Student: What surface of the target does this nanobody cover? The target is the NTP pyrophosphohydrolase MazG putative catalytic core domain-containing protein: MVENLNEIAKKAHDCAVRRGKISLIDEENNFHRDLLNEVAEVFNAEGKKSSHIEHFSDFEEELADVILVAMSTLNHFGSDIDALIKAKMDFNQIRND

The starting binder is: ELQLVESGGGLVQAGGSLTVSCAASGFIFNVLAEGWSRQAPGKERELVAAINREGIIQYADTVKGRFTISRDNAKNTLYLQMNSLKPEDTAMYYCAKGVREGYRFRRYWGQGTQVTVSG

Predicted complex (target, then binder):
């Protein structure tokens, strides 16, 4: 990928902070609710063209929103996302459940 | 334990300028974000300015263009430069740091420094 996951997460987090969705130092953030809201949008998505972005479906757009909220949250808490995802993928390759 | 001490508060005339500082001491862990909140009498504490470890800066709308947050990592000191001060900026100013300690996020606050804007 041209940009790594940490770089994408920084941009998503910056956008959320700029839009007033995330406070950098307050405890009022509700990351669970934010994620649940985007997941609900996926369940409500229809099999039609997105009204906001060309060449993608409504379903694809809502999945991208879930990804961006999760990545923004991981950045907020200081995670190394590239390392985290690699470690999880490596574990999943050898798990037997 | 991380300890935060604010300084530089005082009485200033409307239209004036003031810089407040926050010195950190003790063990300084993985600091994810740091910043300033303020609380005026009878009001709730509100965000003023914050900066994260990547340098992304957040300001309250009421202070944008007038206040500037900065940090000196070599001195473990956070600054807030306040210009064009107004009586409504009168408040106790608290610094805060959000840190990652193992798997937990912790937030530390200073005891505050009073800023009073007259006129």
């Amino acid at each position: 990928m041209v940009e790594n996951l940490n770089e994408i997460a920084k941009k998503a987090h910056d956008c959320a902070v700029r839009r007033g969705k995330i406070s950098l130092i307050d405890e009022e953030n509700n990351f669970h609710r934010d994620l649940l809201n985007e997941v609900a949008e996926v369940f409500n998505a229809e099999g039609k063209k997105s009204s906001h972005i060309e060449h993608f479906s409504d379903f694809e757009e809502e999945l991208a929103d879930v990804i961006l909220v999760a990545m923004s949250t991981l950045n907020h808490f200081g995670s190394d996302i590239d390392a985290l995802i690699k470690a999880k993928m490596d574990f999943n390759q050898i798990r037997n459940d | 334990e991380l300890q935060l001490v604010e300084s530089g508060g005082g009485l200033v005339q409307a239209g004036g300028s003031l810089t407040v500082s926050c010195a950190a001491s003790g063990f300084i862990f993985n600091v994810l974000a740091e910043g300033w909140s303020r609380q005026a009498p009878g009001k709730e504490r509100e965000l003023v300015a914050a900066i994260n470890r990547e340098g992304i800066i957040q300001y309250a709308d009421t202070v944008k263009g007038r206040f500037t947050i900065s940090r000196d990592n070599a001195k473990n000191t956070l600054y807030l430069q306040m210009n064009s001060l107004k009586p409504e900026d009168t408040a106790m100013y608290y610094c805060a740091k959000g840190v990652r300690e193992g798997y937990r996020f912790r937030r530390y606050w200073g005891q505050g420094t009073q800023v009073t804007v007259s006129g």

Tutor: It covers a partly hydrophobic loop and the neighboring helices. All structures and outcomes here are computed predictions, not laboratory measurements. Numbering is sequential along each chain, not an antibody scheme, and mutations are always the binder's.

Student: With G35P+Q58M, does the binder become less sticky? Gly35 in CDR1 grazes target Ile25. Gln58 in CDR2 rests against target Val17 and Leu24 and hydrogen-bonds to the backbone of Ile22 and Leu24.

Tutor: Yes, far less sticky in the prediction. No reliable pose emerges. Methionine cannot replicate those hydrogen bonds and proline may distort the fold, so either could be responsible.

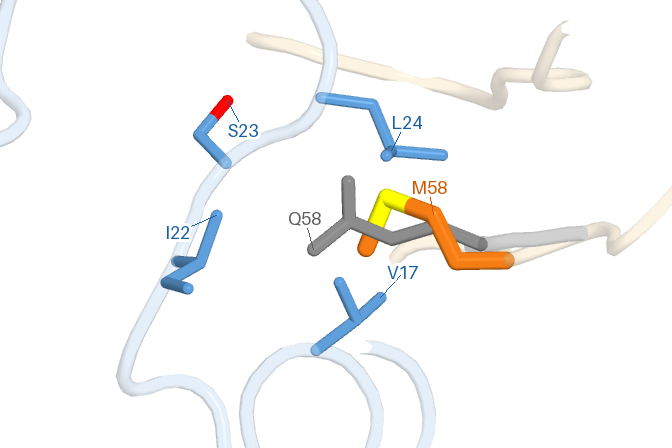
Q58M is laid onto the earlier pose, with the old side chain gray, the new one orange, and target residues, including Ile22 and Leu24, blue. Dashes in these pictures mark polar contacts in a single prediction; the description keeps to bonds found in a majority of the models.

Student: Would R53E+I56T bind any differently? In CDR2, Arg53 hydrogen-bonds to target Gly78's backbone, and Ile56 touches target Asp14.

Tutor: No, predicted binding is essentially unchanged. Glu53 has no stable contact, while Thr56 hydrogen-bonds to Asp14, perhaps offsetting the loss.

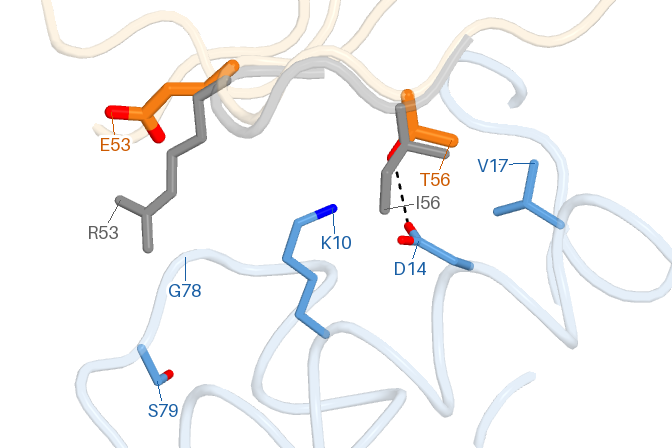
R53E+I56T is shown with target Asp14 and Gly78.

Student: What does I56L alone do, at that contact with target Asp14?

Tutor: Positive, as modelled, making this the best design so far. Leu56 keeps Asp14 and also reaches target Val17, probably burying more hydrophobic surface.

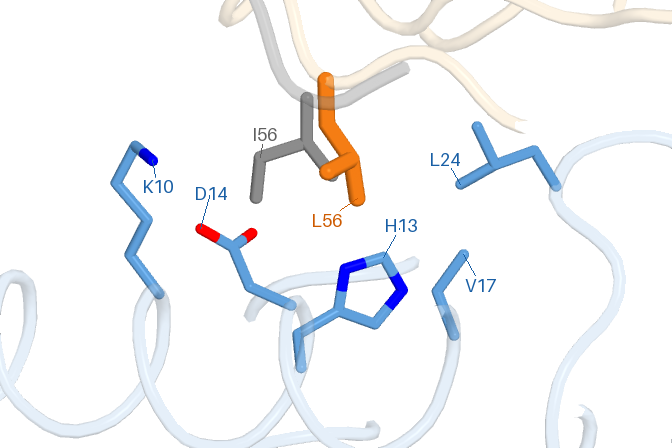
I56L is shown with target Asp14 and Val17.

Student: Could L32H+L56I cost some grip? Leu32 in CDR1 touches target Phe77, and Leu56 spans target Asp14 and Val17.

Tutor: Yes, the predicted grip loosens. His32 keeps Phe77 and bonds to target His76's backbone, but Ile56 loses Val17, and binder Arg100 loses its bond to Phe77's backbone. Undoing I56L may be explanation enough.

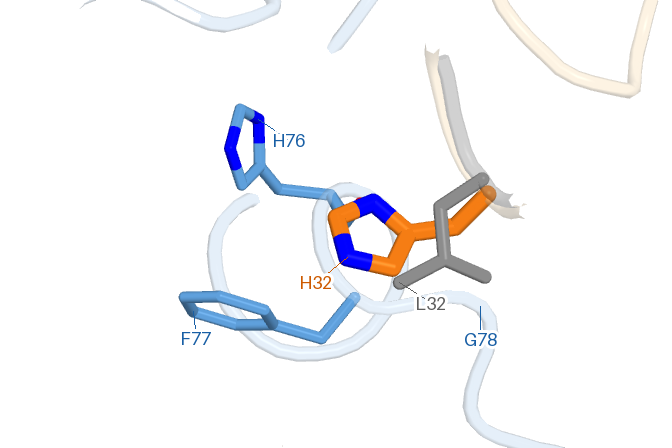
L32H is shown with target His76 and Phe77.

Student: Is G35L+K97V+R107G less sticky? Gly35 skims target Ile25. In CDR3, Lys97 has no lasting contact, while Arg107 bonds to Ile25's backbone and forms a salt bridge with target Glu27.

Tutor: Yes, it is predicted to be much less sticky, with no dependable pose. Losing arginine's contacts or crowding position 35 might matter, but these effects cannot be separated.

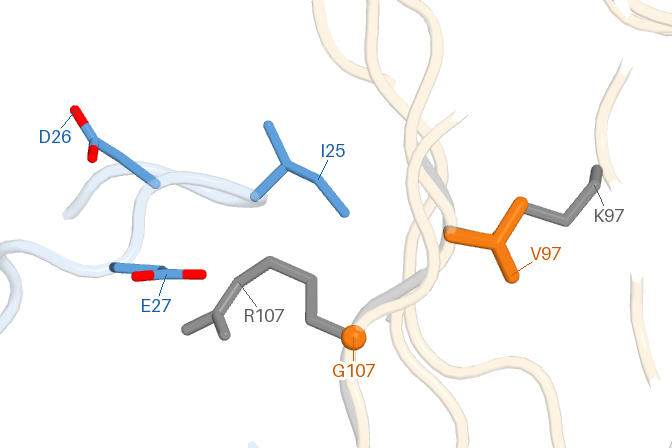
R107G and K97V are laid onto the earlier pose near target Ile25 and Glu27.

Student: Would A50I+R53K change binding? Ala50 in CDR2 sits against target Leu24 and Ile25, and Arg53 bonds to target Gly78.

Tutor: Yes, computed binding is far weaker, and the pose is uncertain. Isoleucine may be too bulky where alanine meets the loop, though lysine could contribute.

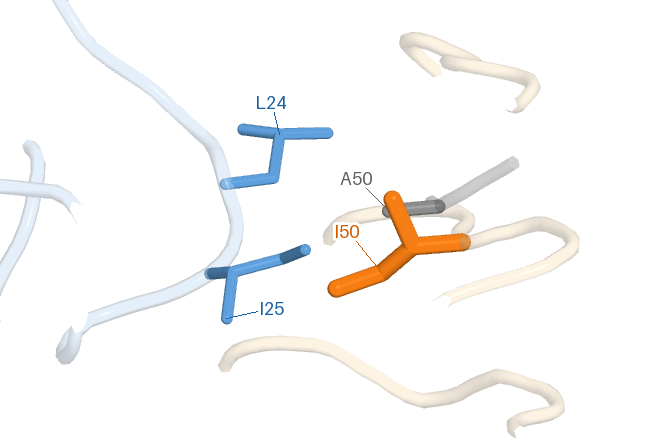
A50I is shown with target Leu24 and Ile25.

Student: What is the effect of A50L+Q58L+R107K? All three original residues contact the target loop between Ile22 and Glu27.

Tutor: Strongly negative, by prediction. The binder finds no convincing placement. Crowding at 50 and lost hydrogen bonds at 58 are plausible causes, though neither is isolated.

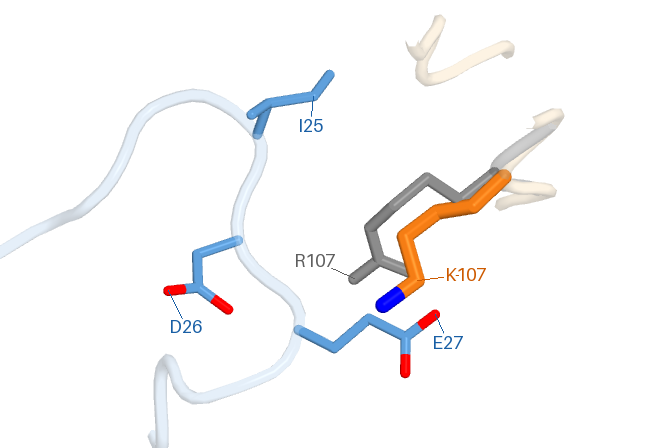
R107K is laid onto the earlier pose near target Ile25 and Glu27.

Student: Could A33M weaken the grip? Ala33 in CDR1 touches target Leu24.

Tutor: No, the modelled grip stays about the same. Met33 meets target Ile25 and His76 instead, apparently an even trade.

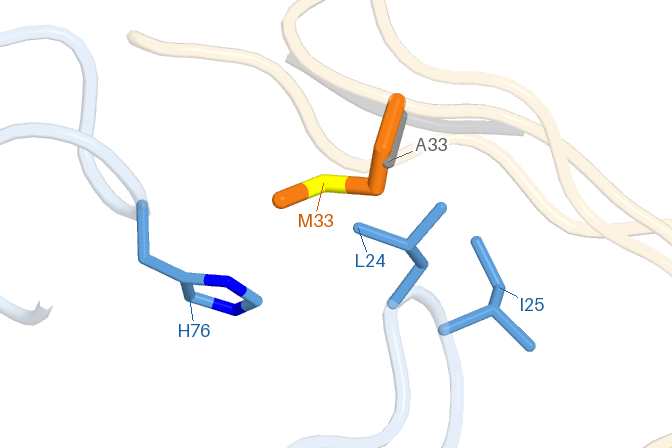
A33M is shown with target Leu24, Ile25 and His76.

Student: Does R107W reduce stickiness, given arginine's bonds to target Ile25 and Glu27?

Tutor: No, it is expected to be about equally sticky. Trp107 lies against target Leu24, Ile25 and Asp26, so packing may compensate for the lost polar bonds.

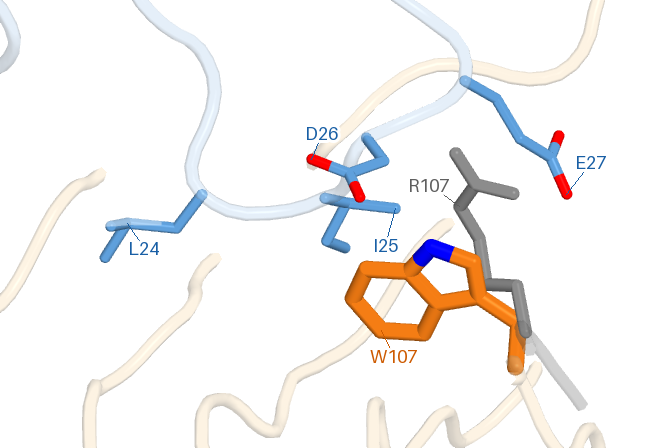
R107W is shown with target Leu24 through Glu27.

Student: Would I51S+R53Y bind differently from the best design so far? Ile51 in CDR2 brushes target Leu24, and Arg53 bonds to target Gly78's backbone.

Tutor: Yes, more strongly in the prediction, and both mutations carry forward. Ser51 still only brushes Leu24. Tyr53 rests on Gly78 and hydrogen-bonds to target Asn75's backbone and side chain, making it the likelier contributor.

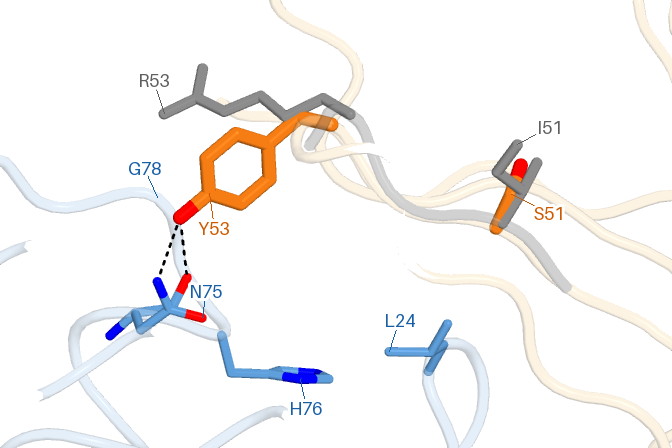
I51S+R53Y is shown with target Leu24, Asn75 and Gly78.

Student: What is the effect of Y53L, replacing that partner of target Asn75 and Gly78?

Tutor: Negative, as computed. Leu53 holds no steady contact, suggesting that tyrosine's reach and hydroxyl matter more than hydrophobicity alone.

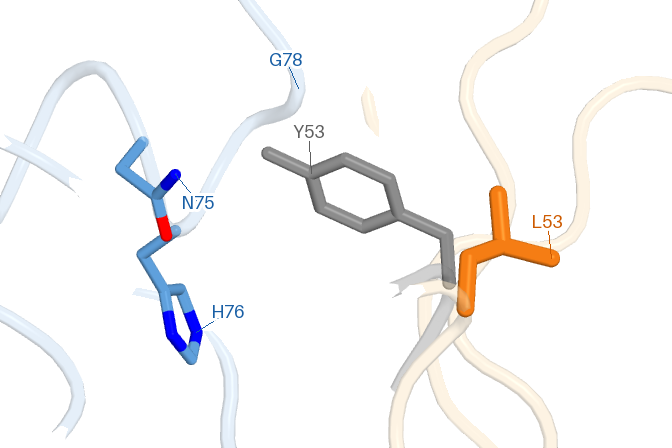
Y53L is shown with target Asn75 and Gly78.

Student: Could V31T+E54Q+R107T cost some grip? Val31 in CDR1 has no regular partner. Glu54 in CDR2 touches target Lys10 and bonds to Asn75, while Arg107 now engages target Ile25.

Tutor: No, the predicted grip holds about level. Thr31 stays unengaged, Gln54 keeps both contacts, and Thr107 bonds to target Ile25 and Glu27, so neither charge seems essential. Elsewhere, binder Arg100 and Phe105 gain contacts while Ala33 and Tyr53 lose some.

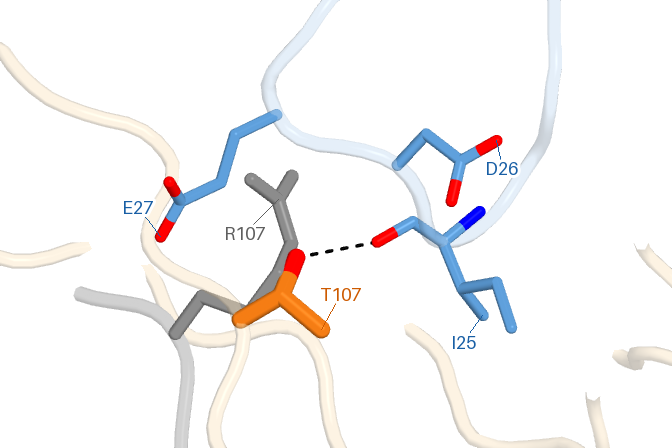
R107T is shown with target Ile25 and Glu27.

Student: Does R100I make the binder less sticky? Arg100 in CDR3 now only skims target Phe77, Gly78 and Ser79.

Tutor: Yes, less sticky as modelled. Ile100 just grazes Phe77. Such faint contacts do not readily explain the drop.

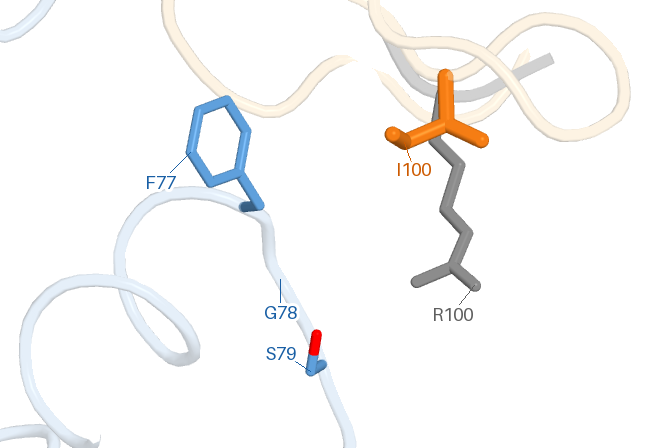
R100I is shown with target Phe77, Gly78 and Ser79.

Student: Would L56D+R100G alter binding? Leu56 currently touches target Asp14, Val17 and Leu24, and Arg100 skims the target around Phe77.

Tutor: Yes, predicted binding is far weaker, without a trustworthy pose. Aspartate probably sacrifices hydrophobic packing and repels Asp14, although losing Arg100 may also hurt.

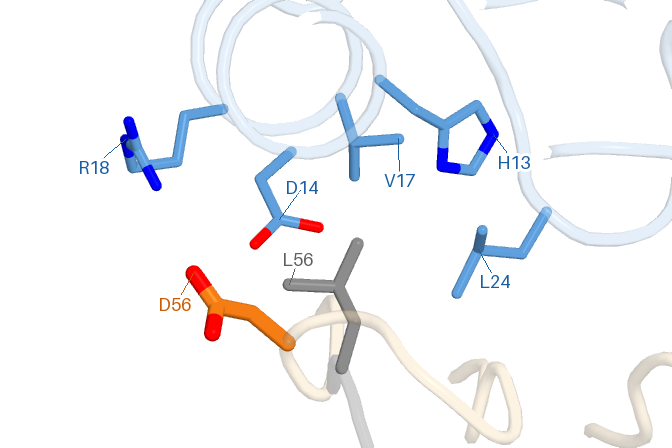
L56D is laid onto the earlier pose near target Asp14, Val17 and Leu24.

Student: What is the effect of just E54Q+R107T? Glu54 meets target Lys10 and Asn75, and Arg107 meets target Ile25.

Tutor: Neutral, by prediction. Gln54 keeps its partners, and Thr107 again bonds to Ile25 and Glu27, so uncharged polar residues seem adequate. Binder Arg100 gains a bond to target Phe77, while Ala33 loses target Leu24.

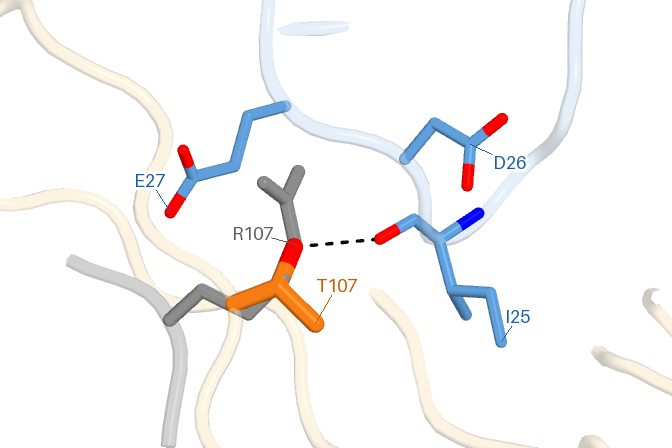
R107T is shown with target Ile25, Asp26 and Glu27.

Student: Could F105V loosen the grip? Phe105 in CDR3 leans on target Phe77.

Tutor: Yes, the computed grip loosens. Val105 still touches Phe77 but probably covers it less well than an aromatic ring. Binder Arg107 also loses packing against target Ile25, although Arg100 gains a bond to Phe77's backbone.

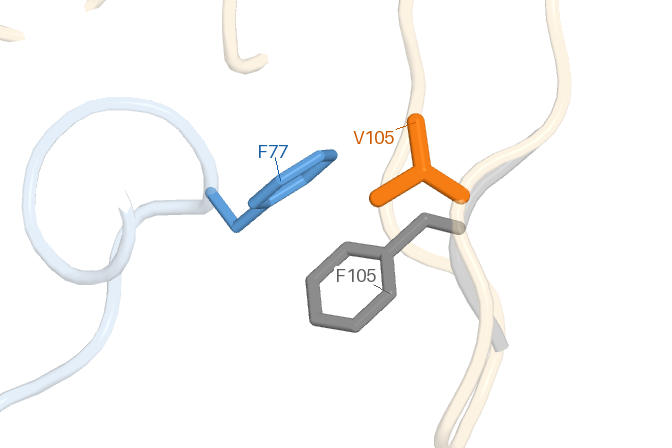
F105V is shown with target Phe77.

Student: Is E34Q+S51I+G98L less sticky? Glu34 in CDR1 grazes target Ile25, Ser51 grazes target Leu24, and Gly98 in CDR3 has no stable contact.

Tutor: No, it is predicted to be stickier, and becomes the best design so far. Gln34 and Ile51 remain marginal contacts, while Leu98 packs against target Phe77. That added hydrophobic contact is the likeliest reason, though it is not isolated.

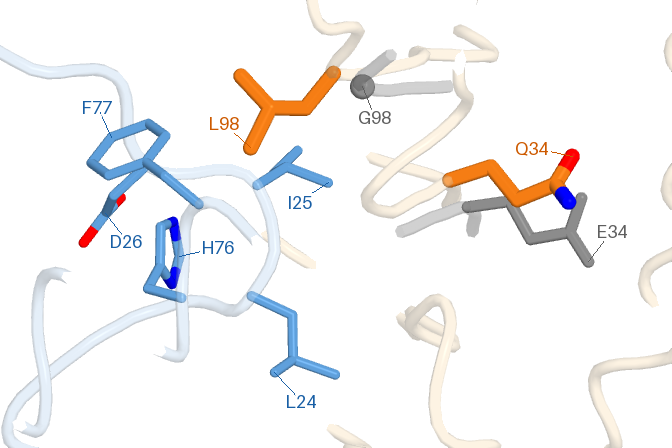
G98L and E34Q are shown with target Ile25 and Phe77.

Student: Would Q58I+A96V bind any differently? Gln58 touches target Val17 and Leu24 and bonds to the loop's backbone, while Ala96 in CDR3 brushes target Ile25.

Tutor: Yes, far more weakly in the prediction. Val96 now rests against Ile25, but Ile58 retains only packing with Leu24. The missing hydrogen bonds probably matter, though valine may share the blame.

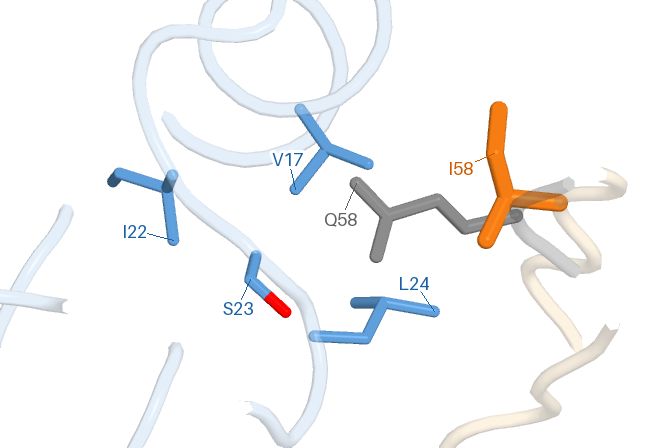
Q58I is shown with target Val17, Ile22 and Leu24.

Student: Which design is best overall?

Tutor: The one carrying E34Q+R53Y+I56L+G98L relative to the start. It is predicted to bind far better, with a confidently modelled interface: ELQLVESGGGLVQAGGSLTVSCAASGFIFNVLAQGWSRQAPGKERELVAAINYEGLIQYADTVKGRFTISRDNAKNTLYLQMNSLKPEDTAMYYCAKLVREGYRFRRYWGQGTQVTVSG

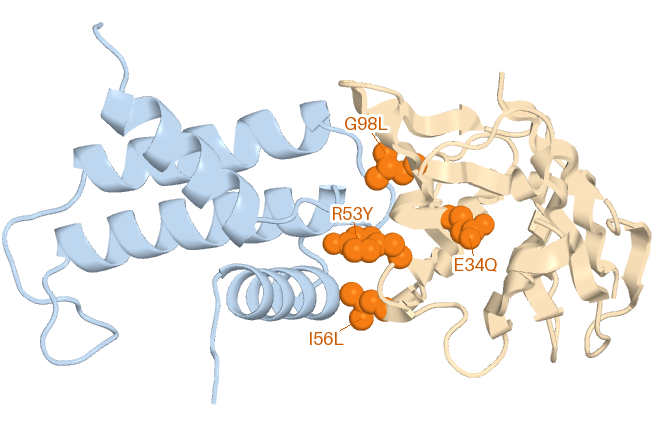
The final complex shows the target pale blue, the binder pale orange, and side chains that differ from the start as orange spheres.

Student: So what does this target want from a binder?

Tutor: The predictions favor hydrophobic packing backed by well-placed hydrogen bonds. Binder Leu32, Leu98 and Phe105 gather around target Phe77, Leu56 reaches target Val17, and Tyr53 bonds to target Asn75. Binder Ala33, Leu47, Ala50 and Asn52 cover the target loop at Leu24 and Ile25, while Gln58 bonds to its backbone.

They also favor keeping binder Arg100 over isoleucine, while positions 54 and 107 tolerate some uncharged replacements. They disfavor leucine at 53 and valine at 105. Hydrophobic replacements at 58, larger residues at 35 or 50, and aspartate at 56 also look best avoided, though each appears only alongside other mutations.